Biochemist: The target is a DUF4440 domain-containing protein from Chromadorea: MSGLEQEIKNRQVELAKPFNAGNAAGVAEFYDPDCTMISASGKLVKGREGVEEVYQEYLDGGVMNSKNTTEEVNGSSDWAFERGNYQMEIDRGTVGGGYLLVWKKVNGTWLIHNECFTAPSPASG

The starting binder is a nanobody, numbered sequentially: DVQLVESGGGLVQPGGSLRLSCAASESIASAFLLAWYRQGPGEQRELVAVIVGETYTMYADSVKGRFTISRDNAKNMVYLLMSNLRPEDTAVYYCNRGRKKPWGQGTQVTVSS

This is the structural model for those sequences.
Amino acid sequence: MSGLEQEIKNRQVELAKPFNAGNAAGVAEFYDPDCTMISASGKLVKGREGVEEVYQEYLDGGVMNSKNTTEEVNGSSDWAFERGNYQMEIDRGTVGGGYLLVWKKVNGTWLIHNECFTAPSPASG
Amino acid sequence: DVQLVESGGGLVQPGGSLRLSCAASESIASAFLLAWYRQGPGEQRELVAVIVGETYTMYADSVKGRFTISRDNAKNMVYLLMSNLRPEDTAVYYCNRGRKKPWGQGTQVTVSS
Repeated sequence: MSGLEQEIKNRQVELAKPFNAGNAAGVAEFYDPDCTMISASGKLVKGREGVEEVYQEYLDGGVMNSKNTTEEVNGSSDWAFERGNYQMEIDRGTVGGGYLLVWKKVNGTWLIHNECFTAPSPASG
Repeated sequence: DVQLVESGGGLVQPGGSLRLSCAASESIASAFLLAWYRQGPGEQRELVAVIVGETYTMYADSVKGRFTISRDNAKNMVYLLMSNLRPEDTAVYYCNRGRKKPWGQGTQVTVSS
């Protein structure tokens, strides 16, 4: 596991904490203020305020837990992409899909600059 | 607060069909989950169908293949198309966009010969 991959995985672990605590604003702090997000619902939003609204809708809809599993990380000193799979627990089971994130290192901290999640489907297990 | 008003229930014979409607007071375009629930006499409210995001649907085993949930964001409507109805489908049906959101009055479906 590369040092870059471990750095990105560590950020994913830290991001999950506010989400699993029901804290949408806390999740949004992991995003670059100039970010763009295409959410699992297919909605395009911009900035931390838009990200917070999307995560609040997940929580309001009854998503109980979320887990991102990193499959690939590569990049350079200030930019990295991450490809992986997401899972969200809901009342009737678990849904998930794939994602691609572009991370930007800002003042020593990795922040999500671009996000694209595929639409939810049954988790393949 | 988004208010949801259910309609379209009624008395129907076994094997019949009904389409339930759920009118939202505000846009549903941002809703991640939209669902239909039902509550039979003396029973707890149970999840019948859910649409996740724009297109992914899940159903209770008891209604799979007979019921179809859909959403129309432009009209702020959620629908439940019910076919091949059975007496055990008799219940008050509710739509909802989150377990912590207020419930409407529901719409009664009665399946009787």

Structural biologist: Every structure and binding outcome here is a computed prediction, with no experiment behind it.

Biochemist: The first candidate carries A29D in CDR1 and G98S in CDR3. A29 has no steady target contact, and G98 grazes target D60 and G61. Would the pair hurt binding?

Structural biologist: No, it's predicted to help, and this becomes the parent sequence. D29 also lacks a steady contact, but S98 packs on target D60. Binder R99 gains a backbone hydrogen bond to D60, while salt bridges from R99 and K101 are lost. CDR3 may sit better, though neither substitution can be credited alone.

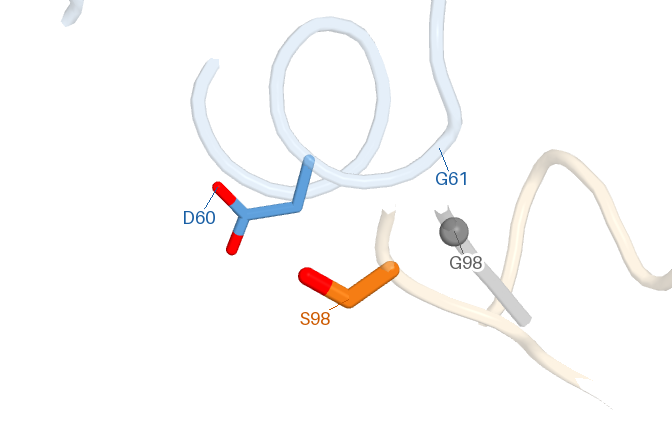
G98S beside target D60 and G61, with the old side chain gray, the new one orange and target residues blue. Each close-up shows one of several predicted models, with close polar atoms joined by dashes; a bond that most other predictions lack is treated as absent in the text.

Biochemist: In CDR1, F32 packs on target A40, S41, Y58, V63, M88 and P120, while S98 rests on target D60. Should F32L with S98T be avoided?

Structural biologist: Yes, predicted binding drops sharply, and no reliable pose emerges. Leucine may not replace the ring's broad contact, but threonine could also contribute.

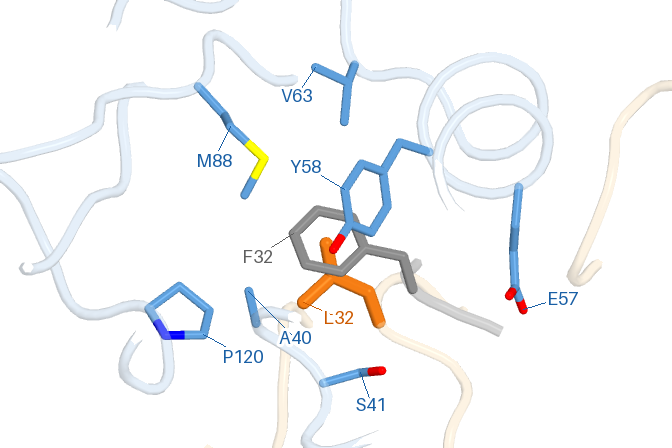
F32L with target Y58, V63 and M88.

Biochemist: L33, also in CDR1, lies against target G61, G62 and I90. Briefly, how does L33M change binding?

Structural biologist: It erodes predicted binding severely, leaving the binder's placement uncertain. Methionine is still hydrophobic, so shape or flexibility may be the trouble.

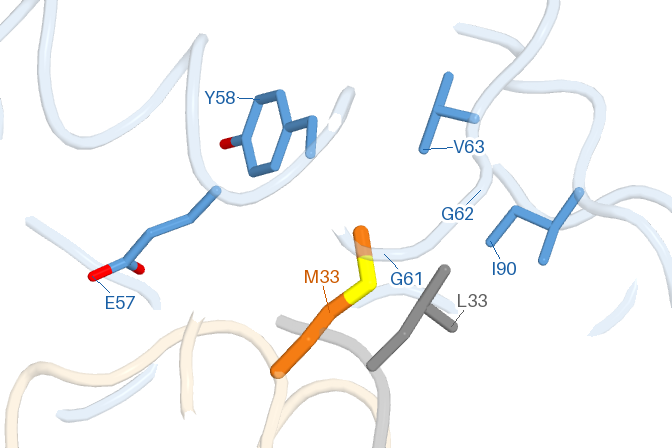
L33M near target G61, G62 and I90.

Biochemist: I need something at least as good as the parent sequence. Does L33K, at that same contact, clear the bar?

Structural biologist: No, it's predicted to fall far short, with no dependable pose. A charge is probably unwelcome against two glycines and an isoleucine.

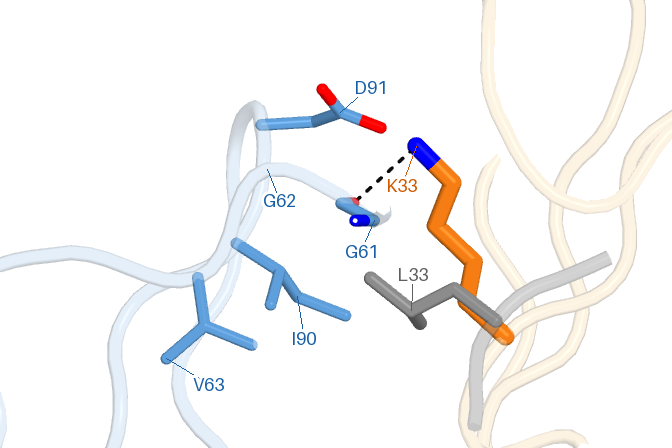
L33K near target G61, I90 and D91.

Biochemist: In CDR2, G53 just brushes target P120, and E54 brushes target S41. Do G53L and E54L make the binder less effective?

Structural biologist: Yes, it's expected to be less effective. L53 reaches target A40, Y86 and P120, and L54 packs on target S41. Binder F32 shifts its contacts, and L33 loses target G62 and I90. The added contacts don't explain the decline.

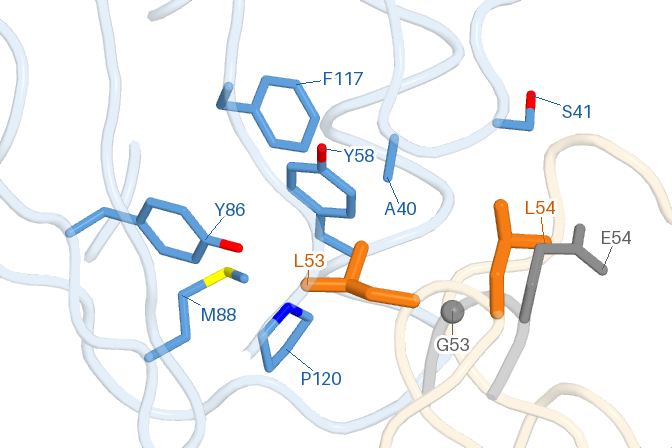
G53L and E54L with target A40, S41, Y86 and P120.

Biochemist: M58 in CDR2 packs on target I90, R92 and G93. Could you help me understand how M58S affects recognition?

Structural biologist: Predicted recognition suffers, and the pose becomes doubtful. Serine is probably too short and polar to cover that stretch.

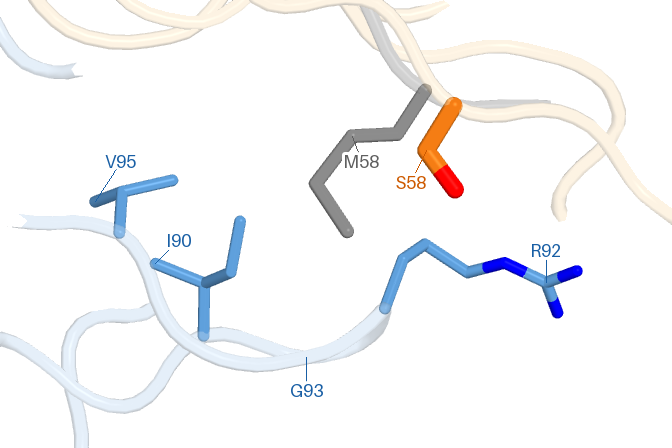
M58S with target I90, R92 and G93.

Biochemist: Take G53F with Y56N, both in CDR2. G53 has only its slight contact with target P120, and Y56 packs on target V95, S121 and P122. Would these hurt?

Structural biologist: No, they should help, according to the prediction, and both join the parent sequence. F53 nestles among target Y58, Y86, M88, V95, F117 and A119. N56 hydrogen-bonds to the backbone of target A119 and P120, and binder F32 gains a backbone hydrogen bond to target E57. Filling a hydrophobic, aromatic patch plausibly helps, though the two substitutions aren't separated.

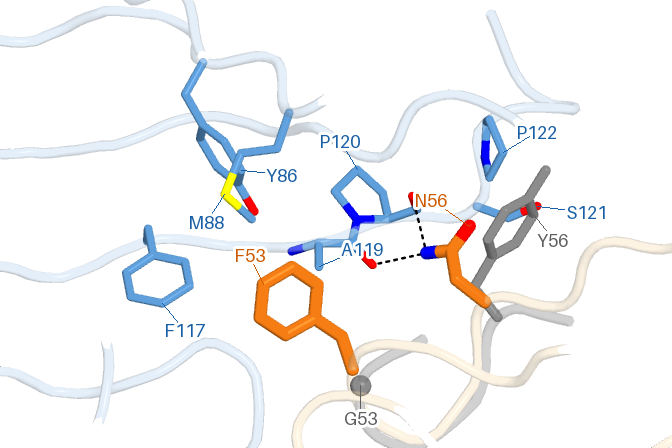
G53F and Y56N with target Y86, M88, F117, A119 and P120.

Biochemist: Besides that bond, F32 now packs on target E57, Y58, V63 and M88. Is F32V one to avoid?

Structural biologist: Yes, modelled binding falls steeply, with no convincing pose. Valine likely lacks the reach to span those residues.

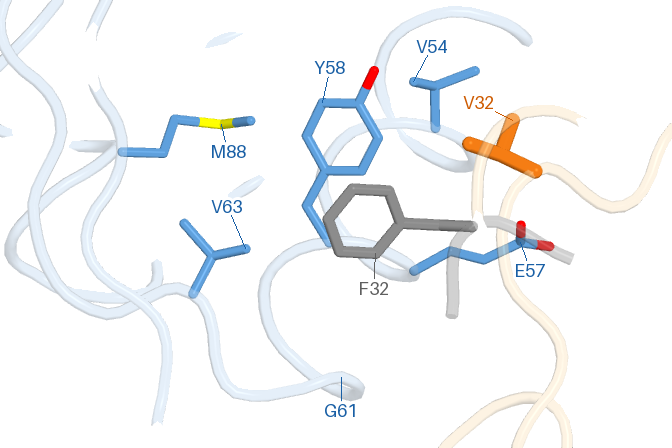
F32V with target E57, Y58, V63 and M88.

Biochemist: F32L alters the same contact, and R97I replaces a CDR3 arginine that forms a salt bridge with target E57. What do they do together?

Structural biologist: They badly erode predicted binding, and the complex can't be placed reliably. Losing the ring, the charge pair or both could be responsible.

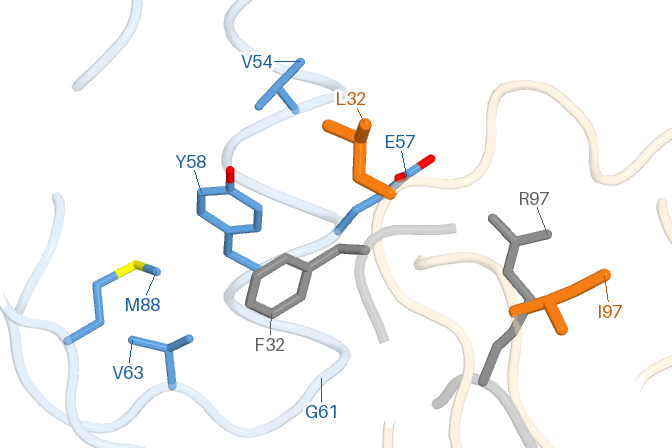
F32L and R97I with target E57, Y58 and M88.

Biochemist: L33 now rests on target G61, and V50 in CDR2 on target R92. Does L33Q with V50E at least match the parent sequence?

Structural biologist: No, it's predicted to be far worse. E50 forms a salt bridge with target R92, but Q33 has no steady contact. Binder F32 loses target M88, and framework L47 loses its hydrogen bond to R92. The new charge pair apparently can't offset those losses.

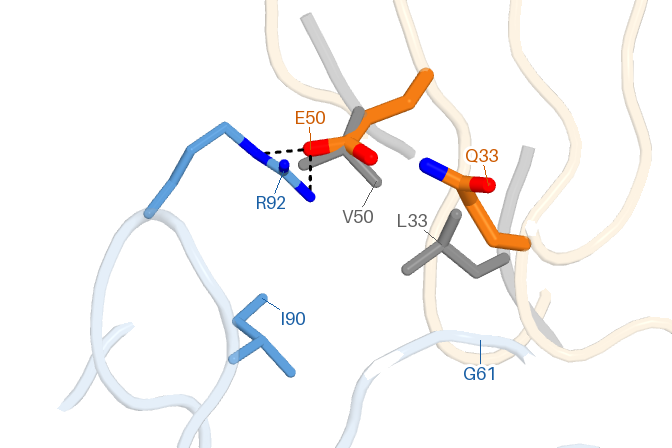
L33Q and V50E with target G61, I90 and R92.

Biochemist: Does F32M, replacing the ring against target Y58, V63 and M88, make the binder less effective?

Structural biologist: Yes, much less in the prediction, and no trustworthy pose appears. Hydrophobicity alone seems insufficient; the ring's flat, rigid shape probably matters.

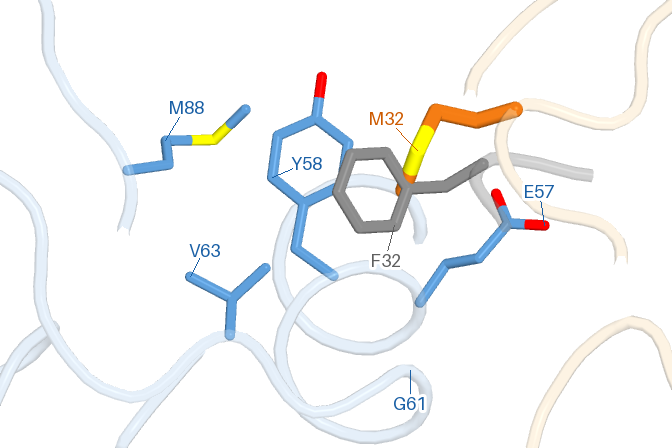
F32M with target Y58, V63 and M88.

Biochemist: V52 in CDR2 packs on target V95, and S98 now only grazes target D60. How do V52P and S98A affect recognition?

Structural biologist: Predicted recognition suffers greatly, with the pose unresolved. Proline may distort the backbone beside binder F53, although losing the serine hydroxyl could matter too.

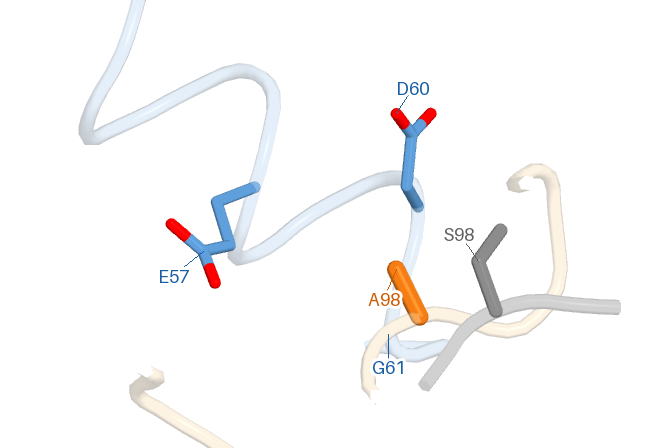
S98A near target E57, D60 and G61.

Biochemist: Would V52I with S98G, at those same contacts with target V95 and D60, hurt?

Structural biologist: Yes, they're predicted to hurt a lot. I52 keeps target V95 and adds I90, while G98 brushes target D60 and G61. However, binder F32 loses its hydrogen bond to target E57, and K100 its salt bridge with D60. Extra bulk or a looser CDR3 might unsettle the fit.

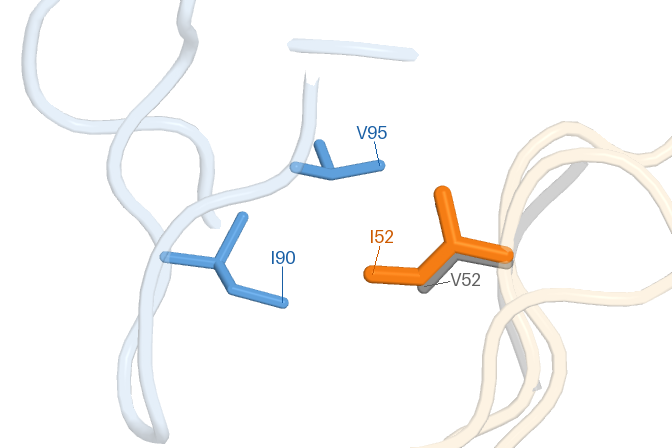
V52I with target I90 and V95.

Biochemist: F53 sits among target Y58, Y86, M88, V95, F117 and A119. Should F53Y be avoided?

Structural biologist: Yes, computed binding drops sharply. Y53 hydrogen-bonds to target Y58 and packs on A40, F117 and P120, but loses Y86, M88, V95 and A119. Binder V52 also leaves target V95. Accommodating the hydroxyl seems to displace the ring from its hydrophobic seat.

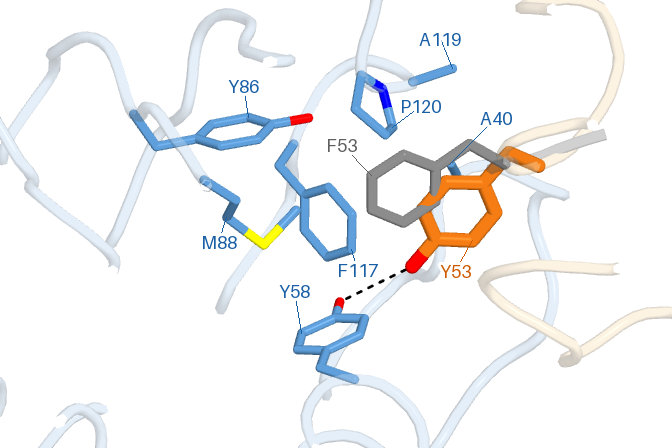
F53Y with target A40, Y58, M88, F117 and P120.

Biochemist: What does F32V with V50I do, given that F32 lies on target Y58, V63 and M88, and V50 on target R92?

Structural biologist: It erodes predicted binding heavily, yielding no credible pose. F32V does that alone, so we learn little about I50.

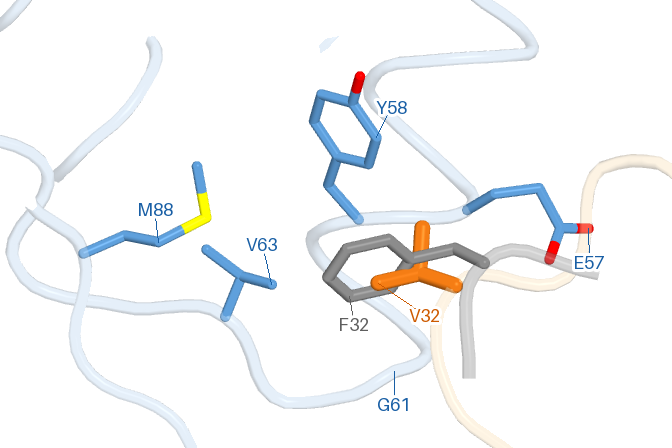
F32V with target E57, Y58, V63 and M88.

Biochemist: F32 and R97 both engage target E57, one through packing and a backbone bond, the other through a salt bridge. Does F32Y with R97E hold level with the parent sequence?

Structural biologist: No, it's expected to fall far below, without a reliable pose. Binder E97 would probably repel target E57, and tyrosine brings a hydroxyl to a largely nonpolar site. Either could be at fault.

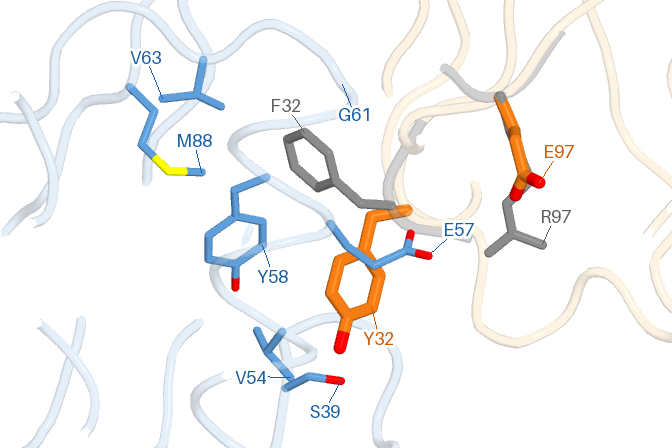
F32Y and R97E, laid onto the earlier design's pose, with target E57, Y58 and V63.

Biochemist: F32 and F53 both pack on target Y58 and M88. Do F32Y and F53R reduce effectiveness?

Structural biologist: Yes, greatly in the prediction, and the placement is uncertain. Arginine likely suits the hydrophobic patch poorly, though tyrosine's share is unknown.

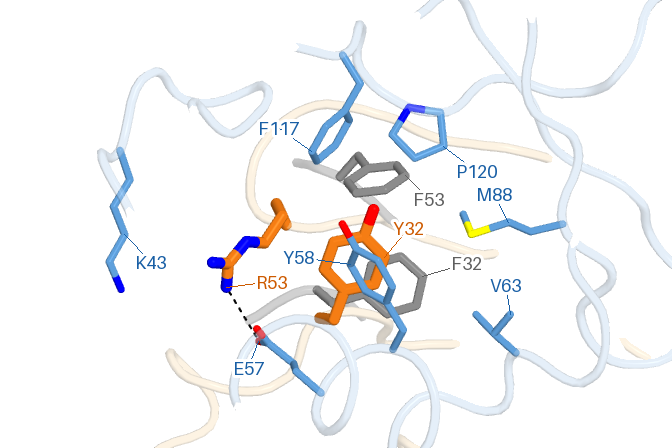
F32Y and F53R with target Y58, M88 and F117.

Biochemist: I wonder how F32R with L33W affects recognition. F32 covers target E57, Y58, V63 and M88, and L33 touches target G61.

Structural biologist: Predicted recognition suffers, though less than with the other F32 substitutions. R32 keeps the backbone bond, forms a salt bridge with target E57, and packs on target V54 and Y58. W33 covers target G61 and I90. These contacts may partly compensate for position 32 leaving V63 and M88.

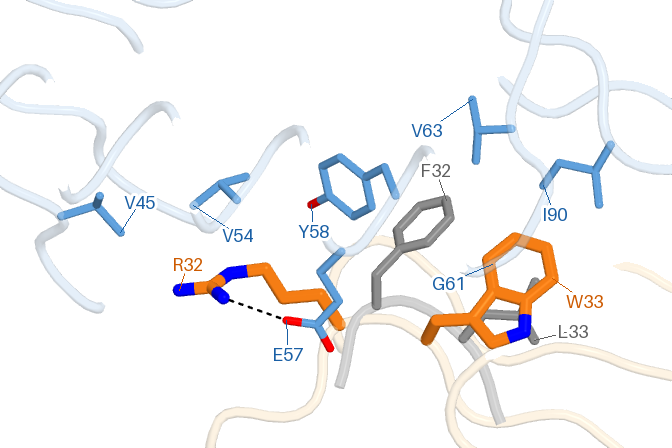
F32R and L33W with target V54, E57, G61 and I90.

Biochemist: T55 in CDR2 has no steady target contact. Would T55S hurt?

Structural biologist: No, it's predicted to help, and it is carried forward. S55 only grazes target S121, while binder F32 gains target V95 and L47 loses target D91. Dropping a methyl may ease the loop's fit, but the contacts don't clearly explain the gain.

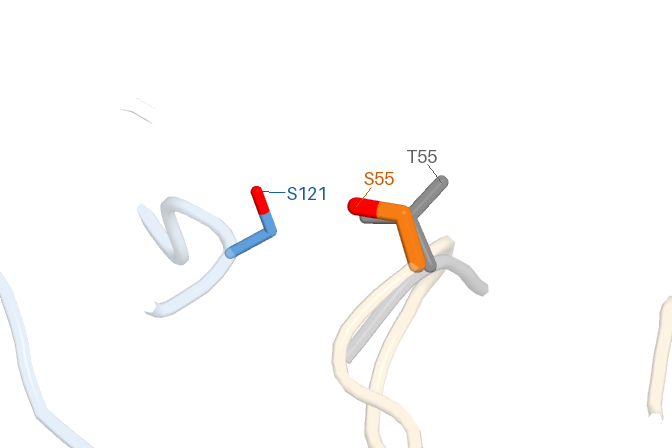
T55S beside target S121.

Biochemist: Which candidate is best overall?

Structural biologist: That one, combining A29D, G53F, T55S, Y56N and G98S. It is predicted to be far better than the start, with moderate confidence in its interface. Its sequence is: DVQLVESGGGLVQPGGSLRLSCAASESIDSAFLLAWYRQGPGEQRELVAVIVFESNTMYADSVKGRFTISRDNAKNMVYLLMSNLRPEDTAVYYCNRSRKKPWGQGTQVTVSS

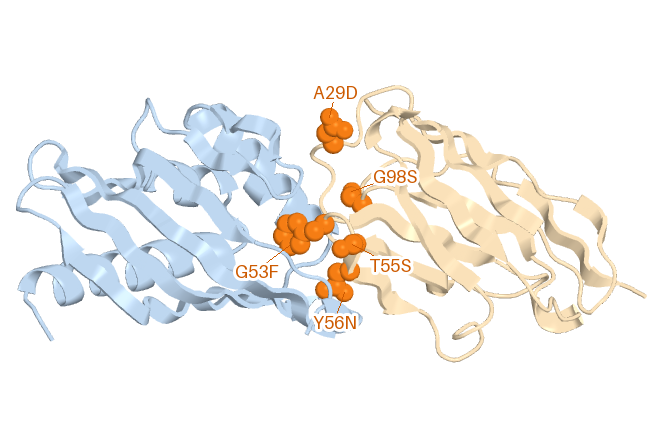
The final complex, with the target pale blue, the binder pale orange and side chains that differ from the start as orange spheres.

Biochemist: What does this target want from a binder?

Structural biologist: The predictions favor phenylalanines at binder positions 32 and 53, sharing target Y58 and M88, with F32 extending to V63 and F53 to F117. Around them, they favor binder L33 against target G61, V52 and N56 against V95, and M58 along I90 and R92, with framework L47 also on R92.

At the edges, the best model pairs positive side chains with target acids: binder R97 with E57, R99 with D91, and K100 with D60. It has small serines at binder positions 55 and 98, and D29 now contacts target S41 and K43.

The predictions argue against replacing F32 or L33, shortening M58 to serine, or adding a hydroxyl to F53. Changes to V50, V52 and R97 also fare badly, though they appear only in pairs. A new salt bridge or hydrogen bond doesn't appear to repay lost hydrophobic packing.